Biochemist: The target is a DUF6894 domain-containing protein from Methylobacterium oxalidis: MIHLPGAWLPEDSPASRPMPQFFFHLRTLQGLDADDIGLELADAETAYLCAYEAIPTMSADYVQQAHDPRQFEFEITDKVGRVLFELPFTEALEHRPTGRLLRR

The starting binder is a nanobody: QVQLQESGGGLVQPGGSLRLSCAASGSISSSDVMGWYRQAPGKQREPVAISTSSGSTVYAEPVKGRFTISRDNAQNKVYLQMNSLKPEDTAVYYCWLFNFKTSESSWGQGTQVTVSS

In silico complex, binder last:
């Protein structure tokens, strides 16, 4: 199980709603590719895990297209746009501990 | 556009078991997250079980230890083994797929599971 970095605490669930929604924006050298659809997941830990584990496969595809995925990051937000995590692709590709502290 | 079709729902007595299947009818990238959601009468749809692209699994608390998600990567299928079923598990169960490259979610039409004496 991957522990979420930073200030997020399990007992302070981000919403009292039954289906919290998370958005996975992709920051590249060209700017931010926004996720306008989102993903309904049980909690932020699950959102982070899903993004983290997708990075190696996504990165292999980008390398085949002559892009450098080490410059990319996910910006994971809630429904109102509050940034919950920044997840640099290097975190999953280079076995780097912990994400960045960007929560408010 | 990927289409998803669930099967395996039905009526079962408490304590019984069912196995749900979900088949994708299109190309699925290896980055996809797959899973199962359910919606009980009068409630909002909720996540039940998620399988990540690397094969990690996440379960909702009410189903941990009773439900098992698995998948067949060669066939683009995902399964939900449901054991020790309770009346509270009665719901329409939806298969779901998310593609990180396209930010697209796909949903099946649902299969009814009814747990009743």
């Amino acid at each position: 199980m991957i522990h979420l970095p930073g200030a997020w605490l399990p007992e302070d669930s981000p919403a009292s709603r039954p289906m919290p929604q998370f958005f996975f924006h992709l920051r590249t050298l060209q700017g931010l590719d926004a996720d306008d659809i989102g993903l309904e997941l049980a909690d932020a830990e699950t959102a982070y895990l899903c993004a983290y584990e997708a990075i190696p496969t996504m990165s292999a595809d980008y390398v085949q297209q002559a892009h450098d995925p080490r410059q990319f990051e996910f910006e994971i937000t809630d429904k109102v746009g509050r940034v919950l995590f920044e997840l640099p692709f290097t975190e999953a590709l280079e076995h780097r501990p912990t994400g960045r502290l960007l929560r408010r | 556009q990927v289409q998803l079709q669930e099967s395996g729902g039905g009526l079962v007595q408490p304590g019984g078991s069912l196995r749900l299947s979900c088949a994708a009818s299109g190309s699925i990238s290896s980055s996809d997250v797959m899973g199962w959601y359910r919606q009980a009468p009068g409630k909002q749809r909720e996540p039940v079980a998620i399988s990540t692209s690397s094969g990690s699994t996440v379960y909702a608390e009410p189903v941990k230890g009773r439900f098992t998600i698995s998948r067949d990567n060669a066939q683009n299928k995902v399964y939900l083994q449901m054991n020790s079923l309770k009346p509270e598990d009665t719901a329409v169960y939806y298969c779901w797929l998310f593609n990180f490259k396209t930010s697209e979610s796909s949903w099946g039409q649902g299969t009814q599971v009814t747990v009743s004496s």

How does it sit?

Structural biologist: Numbering each chain sequentially, the binder's Phe100, in CDR3, nestles among target Phe24, Cys50, Ala51, Ala54, Met58 and Phe74. Its Trp96 and Phe98 cover the target's loop residue Leu39, and Lys101 pairs with target Asp61. In CDR2, Thr52, Ser53, Ser54 and Ser56 hydrogen-bond to the target's helical Glu53. All structures and binding effects here are computed, with none tested experimentally.

Biochemist: Is predicted binding stronger or weaker with S30V, F100P and S105T?

Structural biologist: Far weaker, with no reliable pose. Binder positions 30 and 105 contribute little beforehand, so I suspect proline, which cannot fill Phe100's hydrophobic pocket.

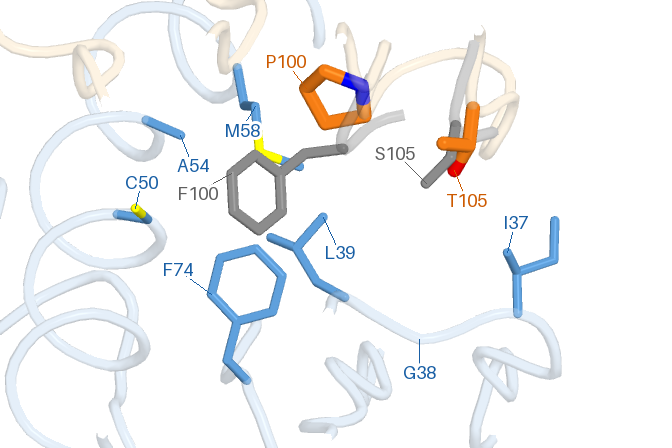
F100P and S105T overlaid on the earlier pose near target Leu39, Met58 and Phe74, with old side chains gray, new ones orange and target residues blue. Throughout, dashed lines are the polar contacts of just the one model drawn; the text counts only contacts that most of the models share.

Biochemist: Could S31Q and I50F cost the binder some grip?

Structural biologist: Yes, the predicted grip loosens sharply, and the placement becomes uncertain. Binder Ser31 has no steady contact, while Ile50 grazes target Leu41 and Cys50. A ring may crowd that space.

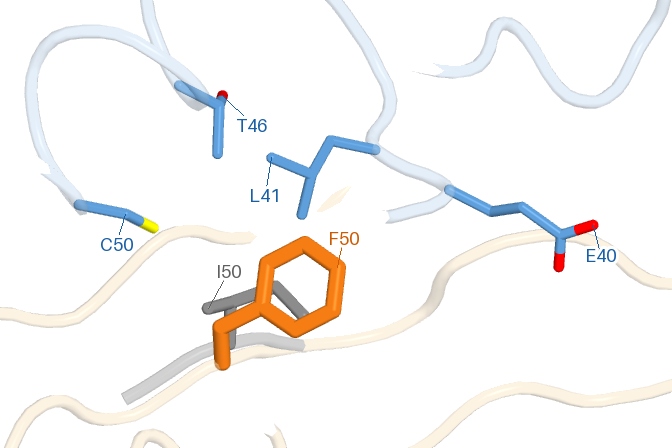
I50F overlaid on the earlier pose beside target Leu41, Thr46 and Cys50.

Biochemist: Any benefit from V33A, T52E and S105I?

Structural biologist: None; they are a large predicted liability, leaving no convincing pose. Alanine trims a side chain resting on target Cys50, and glutamate puts negative charge beside target Glu53, which may repel it.

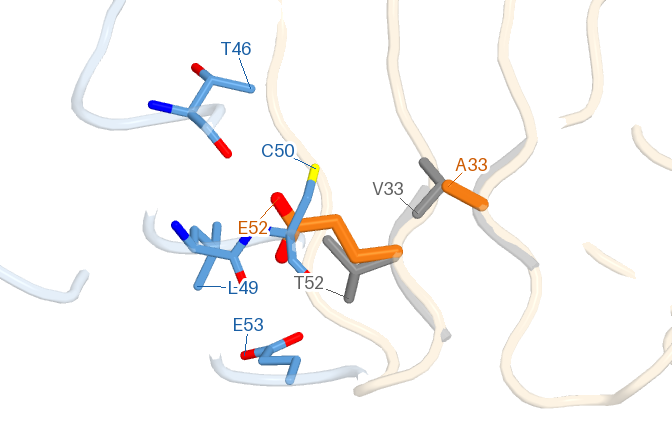
T52E and V33A overlaid on the earlier pose near target Cys50 and Glu53.

Biochemist: Which way does binding move with S30D, S53Y and V58L?

Structural biologist: Far down in the prediction, with no dependable pose. Binder Ser53 bonds to the backbone of target Glu53, where tyrosine might be too bulky, and leucine reshapes the side chain meeting target Thr46. Neither is isolated.

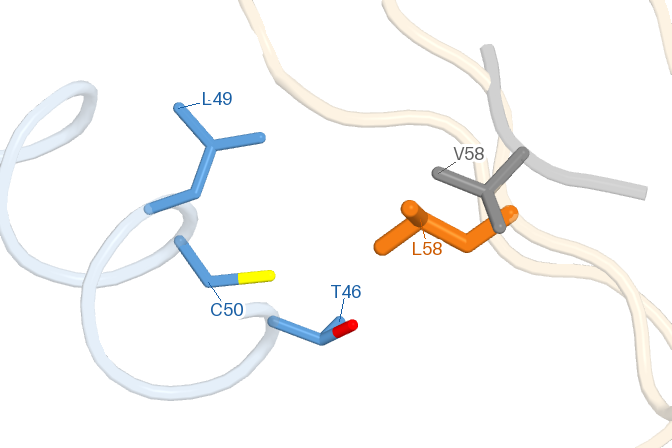
V58L beside target Thr46, Leu49 and Cys50.

Biochemist: Do I50P, S54T and S56T loosen the hold?

Structural biologist: Greatly, by prediction, and the docking is unresolved. Threonines retain the hydroxyls available to target Glu53 but add branching, while proline may distort the binder's strand leading into CDR2.

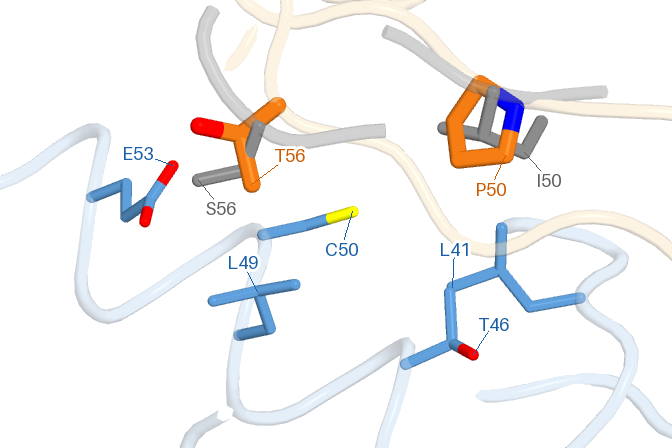
S56T and I50P overlaid on the earlier pose near target Leu41, Cys50 and Glu53.

Biochemist: Is anything gained from S53E, S54G and F100Y?

Structural biologist: No, predicted binding suffers badly, and no trustworthy pose emerges. Both serines that bond to target Glu53's backbone are replaced, one by an acid. Tyrosine also brings a hydroxyl to a nonpolar pocket, probably a poor match.

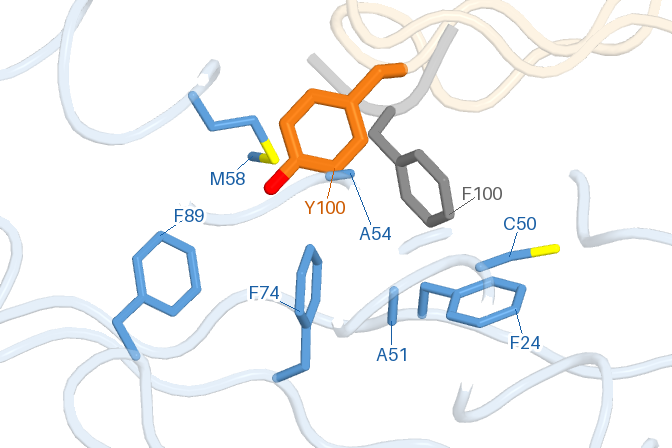
F100Y overlaid on the earlier pose among target Phe24, Met58 and Phe74.

Biochemist: Stronger or weaker with T52I, S54T and F98S?

Structural biologist: Much weaker, as modeled, without a settled pose. Isoleucine cannot reproduce Thr52's hydrogen bond to target Glu53, and serine removes a ring covering target Leu39. Either could matter.

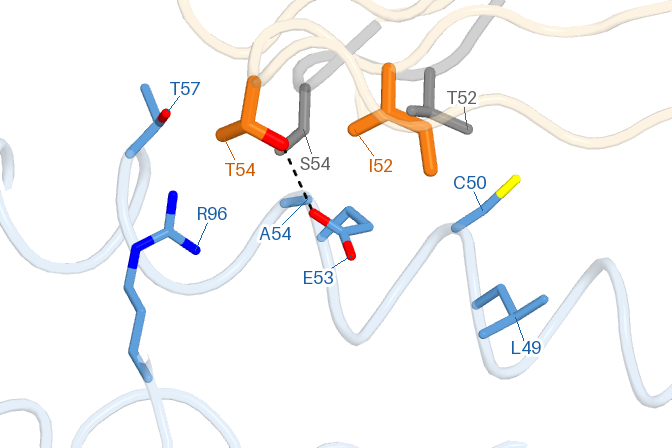
T52I and S54T near target Cys50, Glu53 and Thr57.

Biochemist: Could V58I and F98Y weaken the grip?

Structural biologist: No, the predicted grip tightens, making this candidate the best design so far. Binder Ile58 keeps valine's contact with target Thr46 and reaches Leu49. Tyr98 still covers target Leu39 and adds a hydrogen bond to Asp35. Both plausibly help by extending an existing contact.

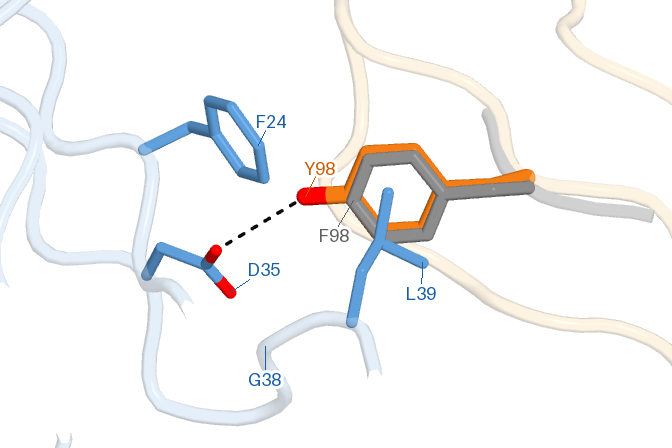
F98Y beside target Asp35 and Leu39.

Biochemist: On that background, any benefit from S29A, K101R and S105E?

Structural biologist: Yes, a predicted benefit, and all three carry forward. Binder Glu105 packs against target Ile37, whereas serine only brushed Leu39, and framework Tyr37 shifts its hydrogen bond from target Glu40's backbone to its side chain. Yet Arg101 loses lysine's salt bridge to target Asp61, and position 29 has no steady partner, so the contacts explain this only partly.

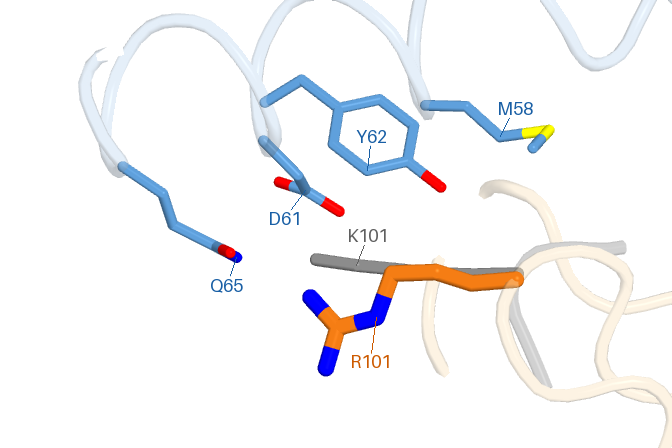
K101R near target Asp61, Tyr62 and Gln65.

Biochemist: How does binding compare with S31T, S53N and F100W?

Structural biologist: It is predicted to be weaker. Binder Thr31 keeps serine's contact with target Thr57, but Asn53 trades a backbone hydrogen bond for packing on target Ala54. Trp100 occupies the pocket yet loses target Leu39. The binder shifts, perhaps to accommodate the larger ring, and Tyr98's bond to target Asp35 breaks.

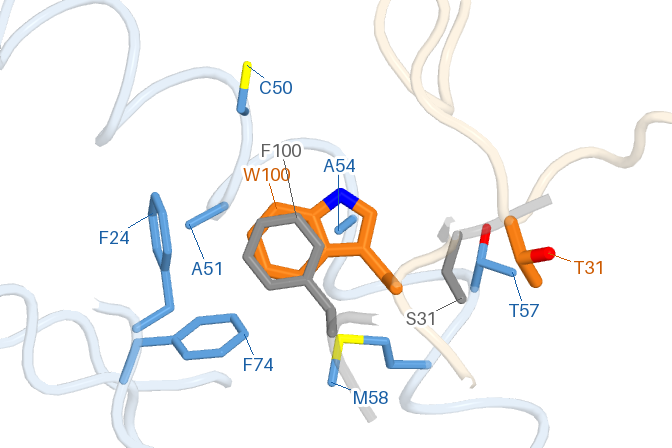
F100W and S31T near target Phe24, Thr57 and Phe74.

Biochemist: Would T52Y and S56N cost any grip?

Structural biologist: A great deal, the prediction says, and no clear pose remains. Both original residues hydrogen-bond to target Glu53. Their larger replacements are polar too, but may not fit the same geometry.

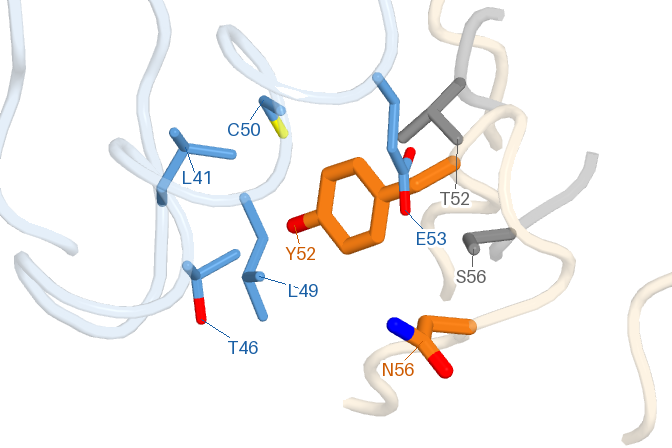
T52Y and S56N near target Leu49, Cys50 and Glu53.

Biochemist: Do T52V and R101L help?

Structural biologist: No, they are a large predicted liability. The binder shifts, with Leu101 packing on target Tyr62, which arginine only skimmed. Val52 packs on target Cys50, Glu53 and Ala54 but loses the hydrogen bond. Valine is nearly threonine's shape, which suggests the hydroxyl matters, although leucine may share responsibility.

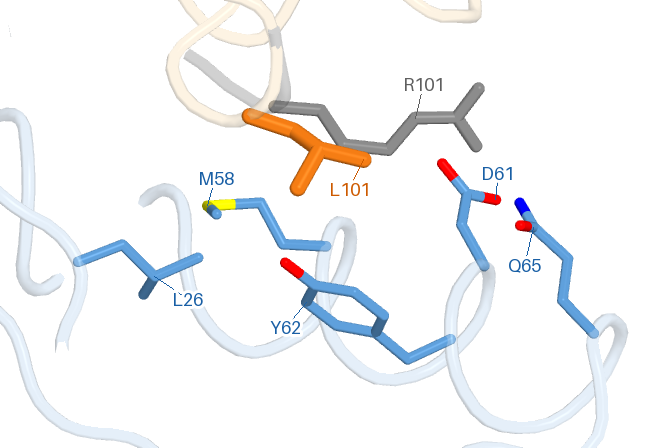
R101L near target Asp61, Tyr62 and Gln65.

Biochemist: Stronger or weaker with A29F, D32N and S54A?

Structural biologist: Stronger in the prediction, so this becomes the best design so far. Binder Ala54 still packs on target Glu53, and serine's hydrogen bond seems dispensable. Phe29 just grazes target Asp61, and position 32 still lacks a steady contact. Elsewhere, binder Ser31 gains packing on target Met58 and Arg101 bonds to target Gln65, so the benefit may be indirect.

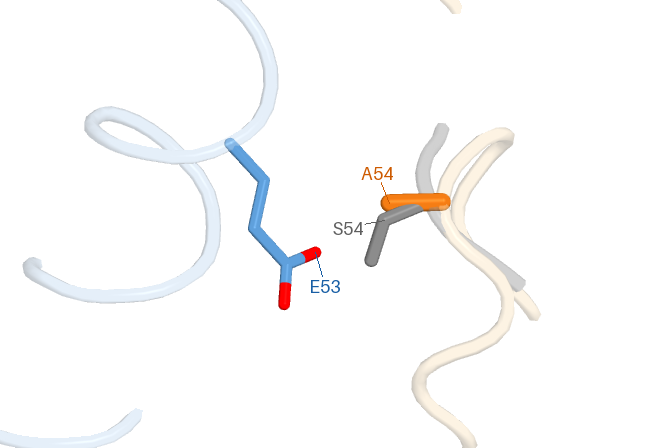
S54A beside target Glu53.

Biochemist: Could S30T, V33G and E105Q loosen that design's grip?

Structural biologist: Yes, the predicted grip loosens. Binder positions 30 and 33 lose their faint contacts. Gln105 leaves target Ile37 for Leu39 and a hydrogen bond to Gly38's backbone, while Tyr98 loses packing on target Asp35 and Ile37. The new contacts apparently do not compensate.

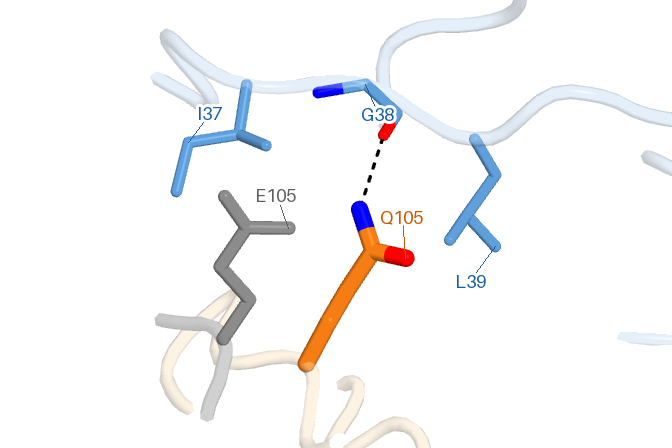
E105Q beside target Ile37, Gly38 and Leu39.

Biochemist: Any benefit from F100L, R101S and E105W?

Structural biologist: None; predicted binding falls steeply, with no credible pose. Leucine probably underfills the pocket, serine lacks arginine's reach to target Tyr62 and Gln65, and tryptophan adds bulk beside target Ile37.

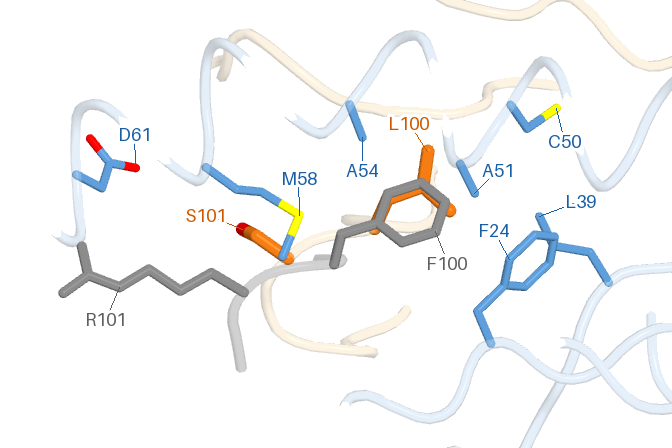
F100L and R101S near target Phe24, Met58 and Asp61.

Biochemist: Which way do A54T, Y98N and E105D take binding?

Structural biologist: Far weaker, as computed, and the placement is unreliable. Asparagine removes the ring spanning target Asp35, Ile37 and Leu39, while aspartate shortens the reach toward Ile37. Threonine may crowd target Glu53, though it never appears alone.

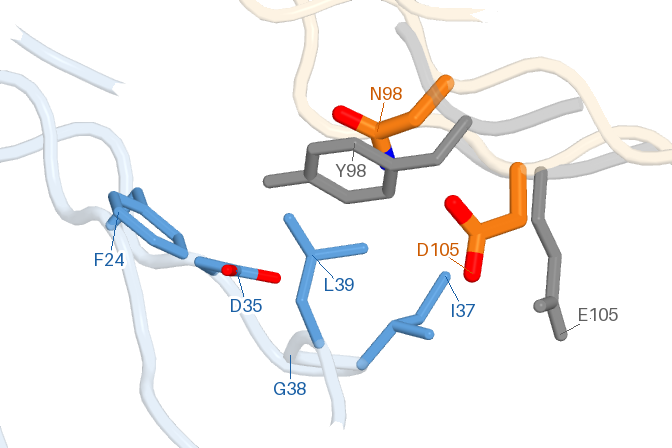
Y98N and E105D near target Asp35, Ile37 and Leu39.

Biochemist: Which design is best overall?

Structural biologist: The one carrying S29F, D32N, S54A, V58I, F98Y, K101R and S105E. Its predicted binding is far better than the start's, with a confidently modeled interface.

Its sequence is: QVQLQESGGGLVQPGGSLRLSCAASGSIFSSNVMGWYRQAPGKQREPVAISTSAGSTIYAEPVKGRFTISRDNAQNKVYLQMNSLKPEDTAVYYCWLYNFRTSEESWGQGTQVTVSS

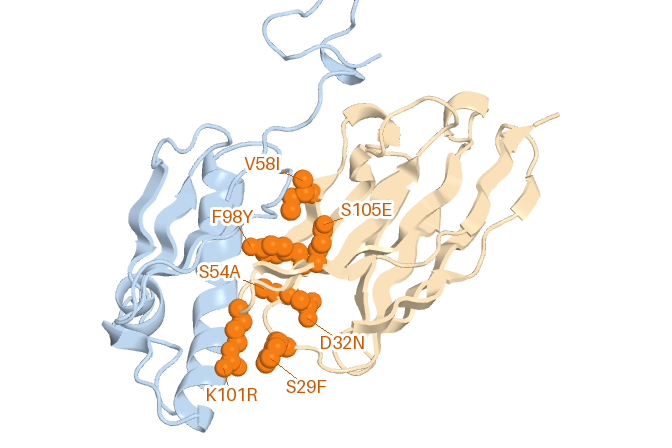
The final complex, with the target pale blue, the binder pale orange and side chains differing from the start as orange spheres.

Biochemist: What does this target want from a binder?

Structural biologist: The predictions favor phenylalanine at binder position 100 for the hydrophobic pocket, and Tyr98 and Trp96 over target Leu39, with the tyrosine bonding to Asp35. Around target Glu53, they favor small hydroxyl side chains at binder positions 52 and 56, with alanine at 54. Binder Ile58 meets target Thr46, Tyr37 bonds to target Glu40, and the long side chains of Arg101 and Glu105 reach target Gln65 and Ile37, respectively.

They argue against replacing Phe100 or Thr52, losing the ring at 98, or putting bulk or acids next to target Glu53. Because the substitutions come in groups, these preferences remain inferences.